Redesigning a two-helix minibinder against dihydrolipoamide dehydrogenase, one variant at a time

The target is dihydrolipoamide dehydrogenase from Flavobacteriia, in a sequence that may be only one domain of it: MKKILLLLVIAAGFSACEGDQGPPGFDGVNIVAQSFETTVNFSAPDYSVLVPYPNNITVFPNDMTLAYILFDQVPGNNGGLVDVWRLLPQTLYTDFGEFQYNYDFTNGDATLFLDGPASTDFNNLTTADLNNQTFRIVILPAELANNPLLDVTDYEAVMNLANLNNSDIIKIEN
The starting binder has 71 residues: NIARIIREIRITIEQIEELAQQLIRMLEEAARQGDPNIFQEIEFQRAELEFFRKLRVLERLLEQLANELRQ

Predicted structure:
Amino acid sequence: MKKILLLLVIAAGFSACEGDQGPPGFDGVNIVAQSFETTVNFSAPDYSVLVPYPNNITVFPNDMTLAYILFDQVPGNNGGLVDVWRLLPQTLYTDFGEFQYNYDFTNGDATLFLDGPASTDFNNLTTADLNNQTFRIVILPAELANNPLLDVTDYEAVMNLANLNNSDIIKIEN
Amino acid sequence: NIARIIREIRITIEQIEELAQQLIRMLEEAARQGDPNIFQEIEFQRAELEFFRKLRVLERLLEQLANELRQ
Repeated sequence: MKKILLLLVIAAGFSACEGDQGPPGFDGVNIVAQSFETTVNFSAPDYSVLVPYPNNITVFPNDMTLAYILFDQVPGNNGGLVDVWRLLPQTLYTDFGEFQYNYDFTNGDATLFLDGPASTDFNNLTTADLNNQTFRIVILPAELANNPLLDVTDYEAVMNLANLNNSDIIKIEN
Repeated sequence: NIARIIREIRITIEQIEELAQQLIRMLEEAARQGDPNIFQEIEFQRAELEFFRKLRVLERLLEQLANELRQ
């Protein structure tokens, strides 16, 4: 009986994230986009990693939190490599089935995790899929997030709109 | 594979129960304090998200076990 009541309370809790009395912050407005980068390893049985936000990052209730995975590096016009960033969730199709990199977030952290159909046994995934996976978390203020011209799948457009410089992204270890 | 999957199921169920107890403790404390903001607390939101995510992990493991038993 206690477990059933807990489940009902938890289900009701999903809508509480828009509560009237959110944590105190600046007078309700974040006008500056923020970002950081982390590199993680996924392991059994959970295949998830909790990523606390750096201390200098403050997230407000109406901010949009986006996550991008470093998906590939391709030749650029000048002979160097160009990073290819993809918005989560990102599905991969492997010899062992499909899976996705996914995330969730609070105002203080994010969790990066794998998901997929049960037919994909994550125990069969390779170190190329599991280890040294690099992500960027981008936190957009509501005003920027509500721009009707913004395509969140276009990483460079997001960074340009946010006035975020790829070379200045803080890298944290997890 | 069957023995590994069963071991992982046990671990996952134990983690779900610990998260449930954590959530109950936070709700009981909020009730004692008359705190209407418990659902906005980061600690509560993180535990709630982890609880549902581990339920998803368990669901996947149970289906994997069922598939192994059909072979």
Every structure and every binding outcome described here was computed, not measured in a laboratory.

The first variant joined Q40N + L49R, both on the binder's second helix. Q40 had no lasting contact with the target, while L49 lay against the target's D104. The pair is predicted to bind worse, so the starting design remained the parent sequence, the one that each new variant modifies. R49 did form salt bridges with D104 and D109, but the binder shifted, and the neighboring R46 lost its own salt bridge with D104. The new arginine probably competed for acids that were already paired. The two changes were not separated.

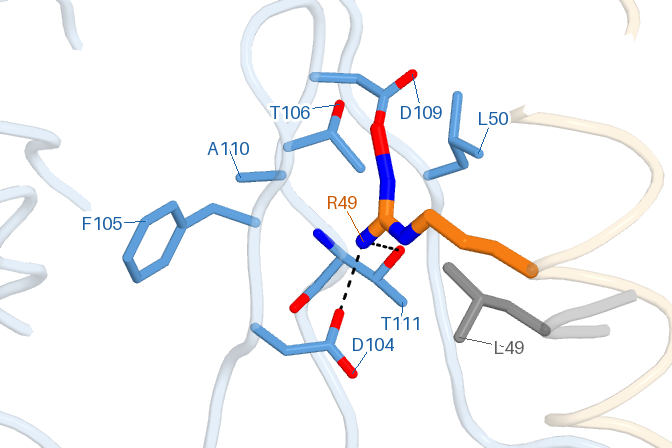
Close-up of L49R, with the old side chain in gray, the new one in orange and target residues including D104, F105, D109 and T111 in blue. Only one of the repeated predictions is pictured each time, with dashes for its possible hydrogen bonds; a bond that most other predictions lack is treated as absent in the text.

Next came Q64E, near the end of the second helix. Q64 lay against the target's A118 and hydrogen-bonded to its backbone. Predicted binding is weaker with glutamate. The bond to A118 disappeared, and although E64 found a hydrogen bond to N123, it sat close to the target's D121. R4, on the first helix, also lost its salt bridge with D121. Two negative charges side by side is the likely problem.

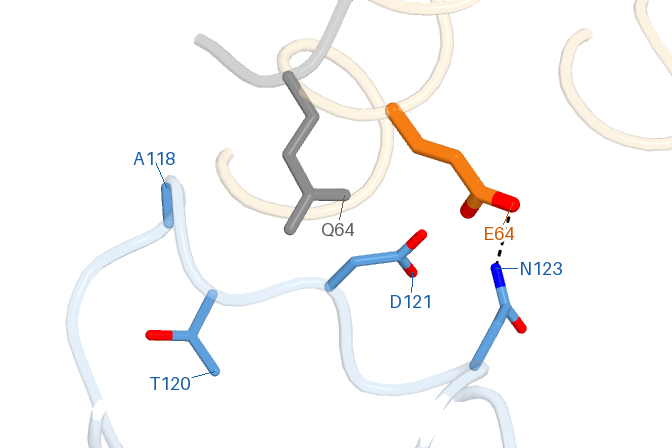
Close-up of Q64E with the target's A118, T120, D121 and N123.

R60W changed a residue one helical turn earlier. R60 hydrogen-bonded to the backbone of the target's G116, P117 and T120, and its side chain rested on F122. This variant ranks far lower than the parent sequence. The model no longer placed the binder reliably, so there are no new contacts to interpret. A plausible reason is that tryptophan, though large and aromatic, cannot replace the several hydrogen bonds an arginine makes.

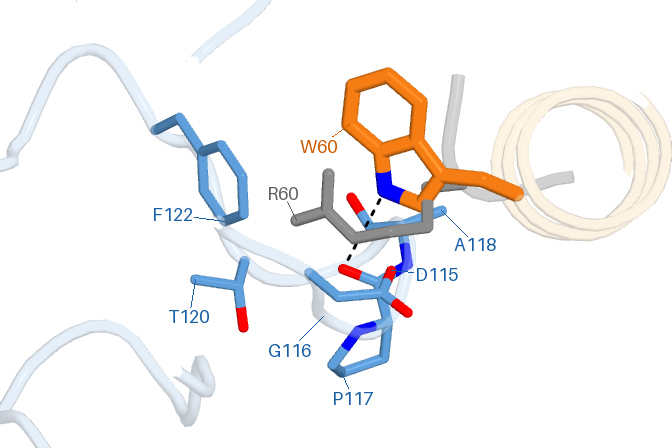
Close-up of R60W with target residues G116, P117, T120 and F122 among those drawn.

Another variant carried E50Q + F52Y, in the middle of the second helix. E50 hydrogen-bonded to the target's T111 but also sat near D46 and D104, which share its negative charge. F52 had no lasting contact. The variant is predicted to bind worse, even though E50Q removed that like-charge clash. Q50 only grazed the target's L50, and Y52 gained nothing. The binder shifted: R53 picked up a salt bridge with D104, while R46 lost its links to D104, T106 and T111. The lost hydrogen bonds to T111 may have outweighed the relief in charge, but the pair leaves each change's share unknown.

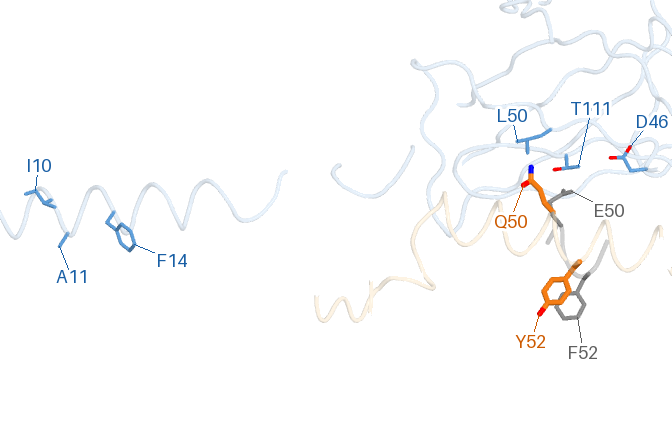
Close-up of E50Q and F52Y with target residues I10, F14, D46, L50 and T111 among those drawn.

R46M + R60Q replaced two arginines at once. R46 formed salt bridges with the target's D104 and D109, hydrogen-bonded to T111 and lay against L50 and T106; R60 held the backbone of G116, P117 and T120. Predicted binding is much weaker, and again no trustworthy placement emerged. Both changes remove a positive charge facing an acidic surface, which probably hurt, though the blame cannot be divided between them.

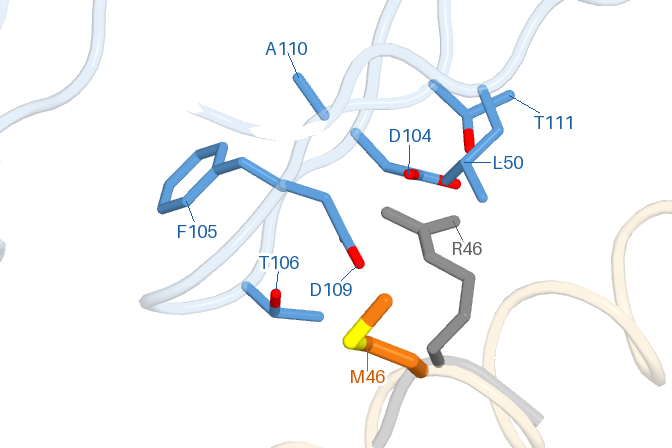
Close-up of R46M, with the variant laid onto the earlier design's pose, beside target residues including D104, T106, D109 and T111.

With E50S + R60Y, position 60 changed again, this time alongside E50 and its hydrogen bond to T111. The result ranks far below the parent sequence, with the binder's position once more unresolved. Serine is too short to reach as far as glutamate, and tyrosine, with its single hydroxyl, cannot match arginine's hydrogen bonding. Either loss could have contributed.

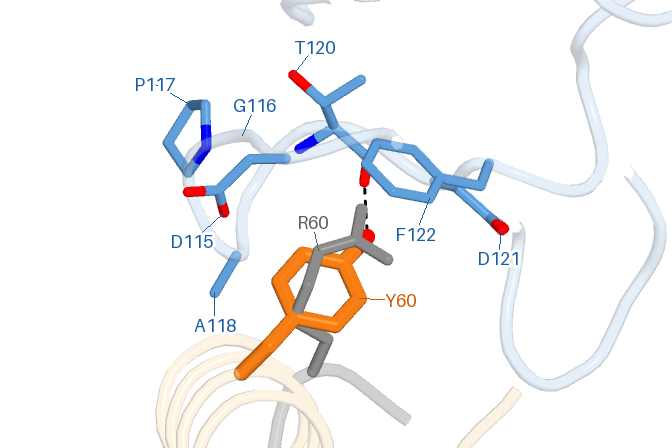
Close-up of R60Y with target residues G116, P117, T120, D121 and F122 among those drawn.

E48W + E63R touched both ends of the second helix's contact surface. E48 had no lasting contact, and E63 lay against the target's A118. This pair is predicted to bind far worse. W48 did settle against I10, A11 and F14, a greasy patch on the target, and R63 stayed on A118. Yet R46 lost its contacts with D104, T106 and T111. The bulk of tryptophan may have disturbed the fit nearby, but E63R was never tested alone.

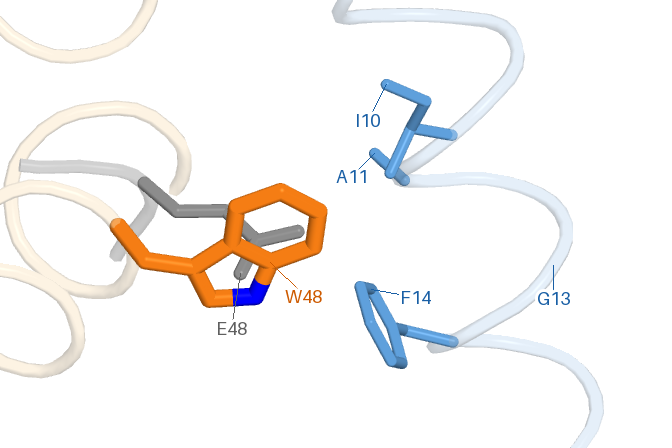
Close-up of E48W with the target's I10, A11, G13 and F14.

Q45N shortened one side chain on the second helix. Q45 made only light contact with the target's T106 and N107. Even so, the variant ranks lower. N45 still grazed T106 but no longer N107, the binder shifted, and L49 came away from D104. Asparagine is one carbon shorter than glutamine, so reduced reach is the likeliest cause.

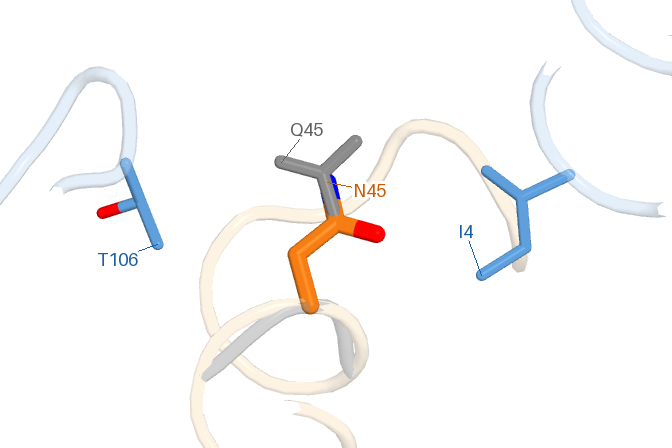
Close-up of Q45N, with the old binder laid onto the new pose, beside the target's I4 and T106.

F39E swapped a phenylalanine near the start of the second helix for a charged residue. F39 had no lasting contact with the target. Here predicted binding is stronger, and F39E became part of the parent sequence. E39 touches nothing on the target either. Elsewhere the binder shifted: Q45 settled on T106, and R53 gained a salt bridge with D104 and contact with T111, while R46 lost its hold on D104 and T106, and E8 left P45. With gains and losses mixed, the contacts do not fully explain the improvement.

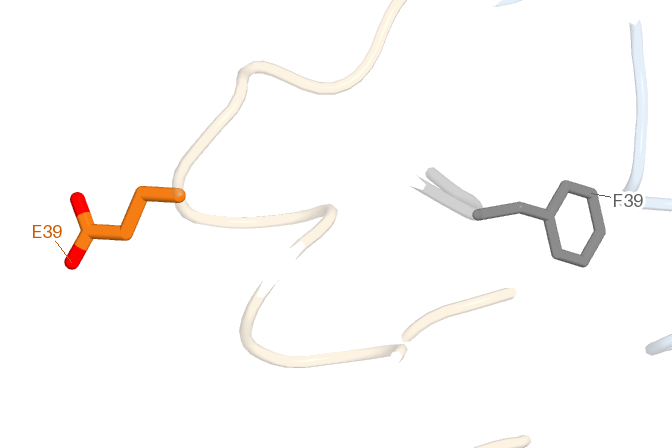
Close-up of F39E, with the old binder laid onto the new pose and no target residue close enough to be drawn.

On that new parent, I42T + Q64N altered two residues on the second helix. I42 lay against the target's N107 and G108, and Q64 held the backbone of A118. The pair is predicted to bind worse. T42 made only light contacts around T106 to D109, and N64 lost the bond to A118. E8 returned to P45, but R4 lost its salt bridge with D121 and R56 its packing against D115. Both new side chains are smaller, which may have loosened the fit; which one mattered more was unclear.

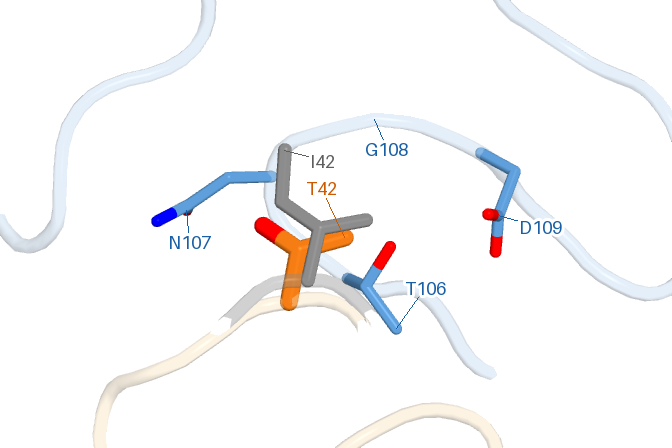
Close-up of I42T with the target's T106, N107, G108 and D109.

E17L + E48K changed one residue on each helix. E17, on the first helix, formed a salt bridge with the target's K3 and lay against it; E48 now rested on F14. This variant ranks higher, and both changes joined F39E in the parent sequence. L17 kept its contact with K3 without the salt bridge, while K48 lightly touched F14 and E18. A positive lysine suits the negative E18 better than a glutamate would, which may have helped, but neither change was isolated.

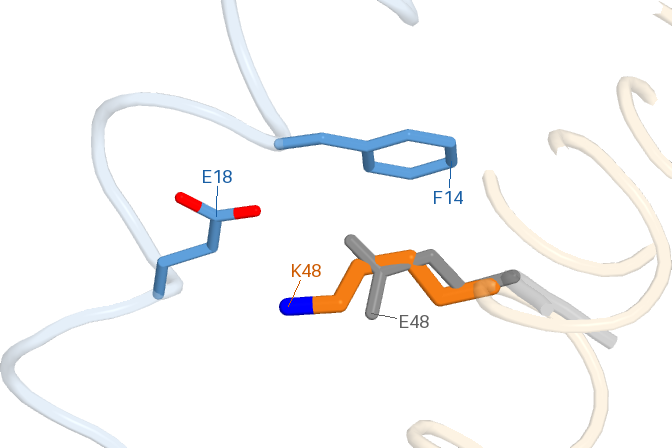
Close-up of E48K with the target's F14 and E18.

D35N sits in the loop joining the helices, where D35 had no lasting contact with the target. The variant is predicted to bind worse than the parent sequence. N35 made no contact either, and the one difference noted at the interface was that R53 no longer packed against D104. That is too little to explain the result.

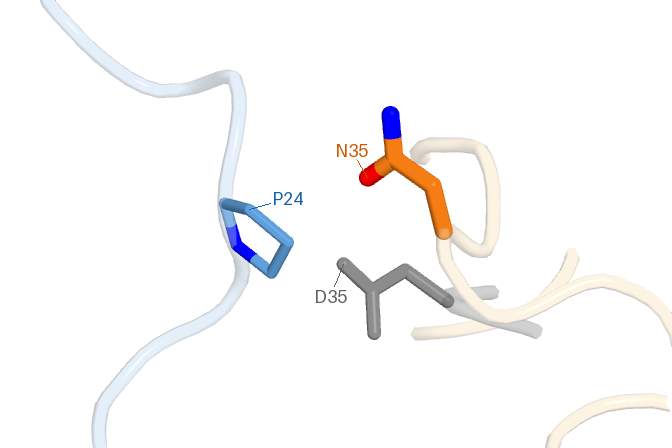
Close-up of D35N with the target's P24.

I42T then appeared by itself. In the parent sequence, I42 still lay against the target's N107 and G108. Predicted binding is essentially unchanged, so the parent sequence stayed as it was. T42 traded firmer packing for light touches on T106, N107, G108 and D109. Threonine is smaller but more polar, and these mostly polar neighbors seem to accept either residue.

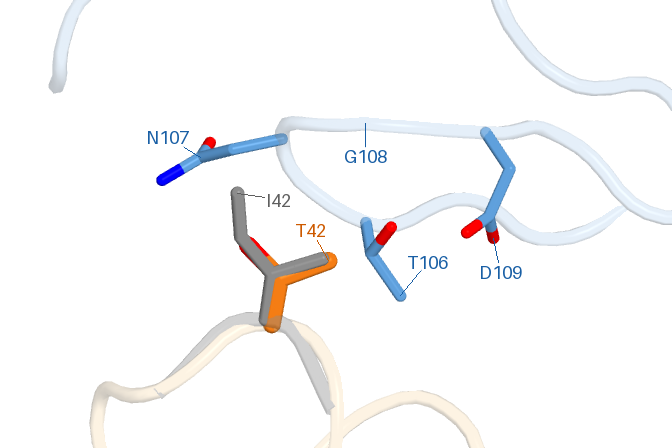
Close-up of I42T, made as a single change, with the target's T106, N107, G108 and D109.

I42T + Q64N also returned, now on the updated parent, with Q64 again bonded to the backbone of A118. It ranks lower. N64 only grazed D121 and N123, R4 lost its salt bridge with D121, and R53 and R56 lost packing against D104 and D115. Since I42T alone made no real difference on this same parent, the drop points to Q64N, whose shorter side chain probably cannot keep the bond to A118.

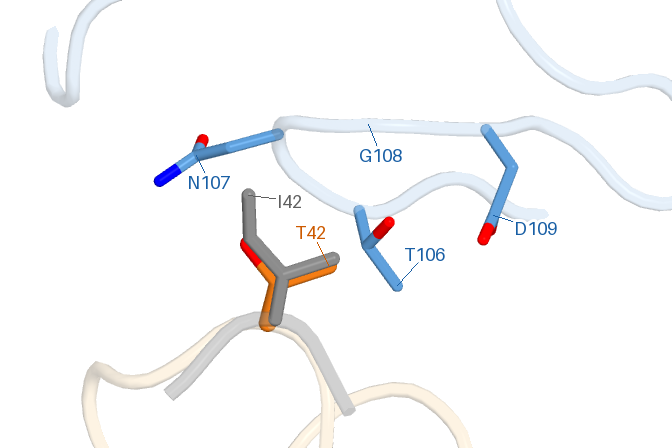
Close-up of I42T, from the variant that also carries Q64N, with the target's T106, N107, G108 and D109.

A3P placed a proline near the start of the first helix, where A3 had no lasting contact with the target. The variant is predicted to bind worse. P3 touched nothing either, and R53 lost its packing against D104. Proline does restrict the backbone, but the contacts do not show whether that caused the drop.

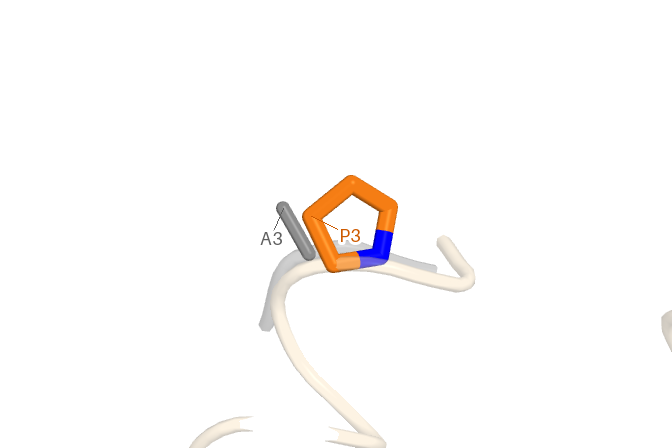
Close-up of A3P, with no target residue close enough to be drawn.

I42T + Q45E kept the threonine and added a negative charge next door, where Q45 rested on the target's T106. Predicted binding is much weaker. E45 still lay on T106, but R53 lost packing against D104, and R56 lost both its packing on D115 and its hydrogen bond to the backbone of G116. I42T alone was neutral, so Q45E, or its combination with I42T, is the likely culprit. A negative charge is a poor match for a region that includes D104 and D109.

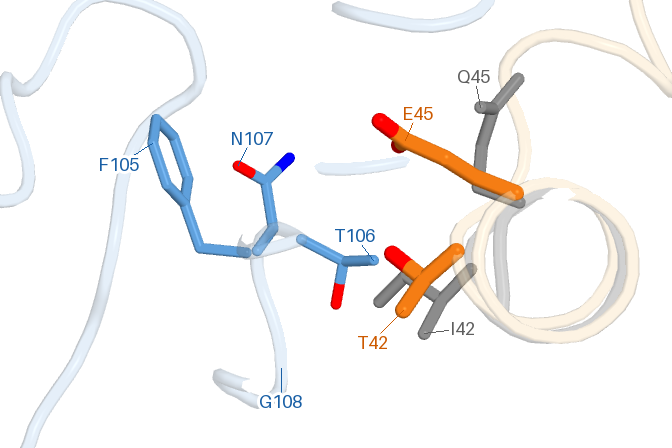
Close-up of I42T and Q45E, with the old binder laid onto the new pose, beside the target's F105, T106, N107 and G108.

The best design overall carries F39E, E17L and E48K, and ranks far higher than the starting binder: NIARIIREIRITIEQILELAQQLIRMLEEAARQGDPNIEQEIEFQRAKLEFFRKLRVLERLLEQLANELRQ

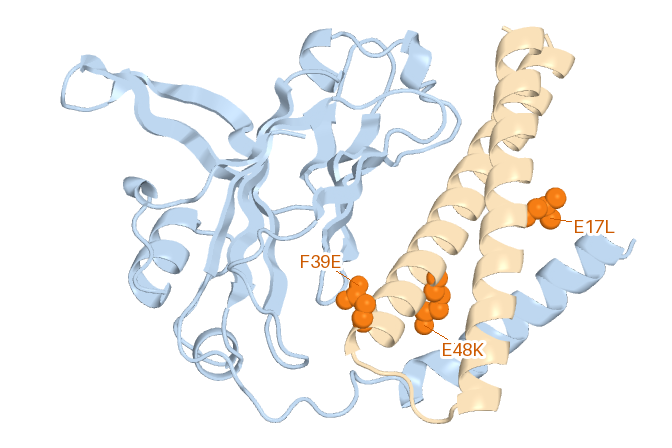
The whole final complex, with the target in pale blue, the binder in pale orange and the side chains that differ from the start as orange spheres.

What does this target want from a binder? Above all, the predictions favor positive charge facing its acids. In the final model, R4 pairs with D121, R46 with D109, R53 with D104, K54 with D46 and R56 with D115. More arginine is not automatically better, though: L49R, tested with Q40N, ranked lower.

Position 60 calls for arginine, which reaches the backbone of G116, P117 and T120. Tryptophan alone was far worse there, as were glutamine and tyrosine in pairs. Position 64 favors glutamine, long and neutral: glutamate did worse, and asparagine did worse in both of its pairs. Glutamine also looks best at 45, while 42 accepts isoleucine or threonine. At 50, glutamate is the safer choice despite its acidic neighbors, though both replacements were tested only in pairs.

The target's L7, I10 and F14 form a greasy patch, met in the final model by A20, L23, I24, F51 and F52. At its edge, lysine at 48 belonged to a better pair and tryptophan to a much worse one, so bulk there is a risk, not a proven fault. Leucine at 17 shares its credit with that lysine.

Finally, residues that never touch the target still deserve care. F39E improved the prediction, while D35N and A3P weakened it, and the contacts explain none of the three well.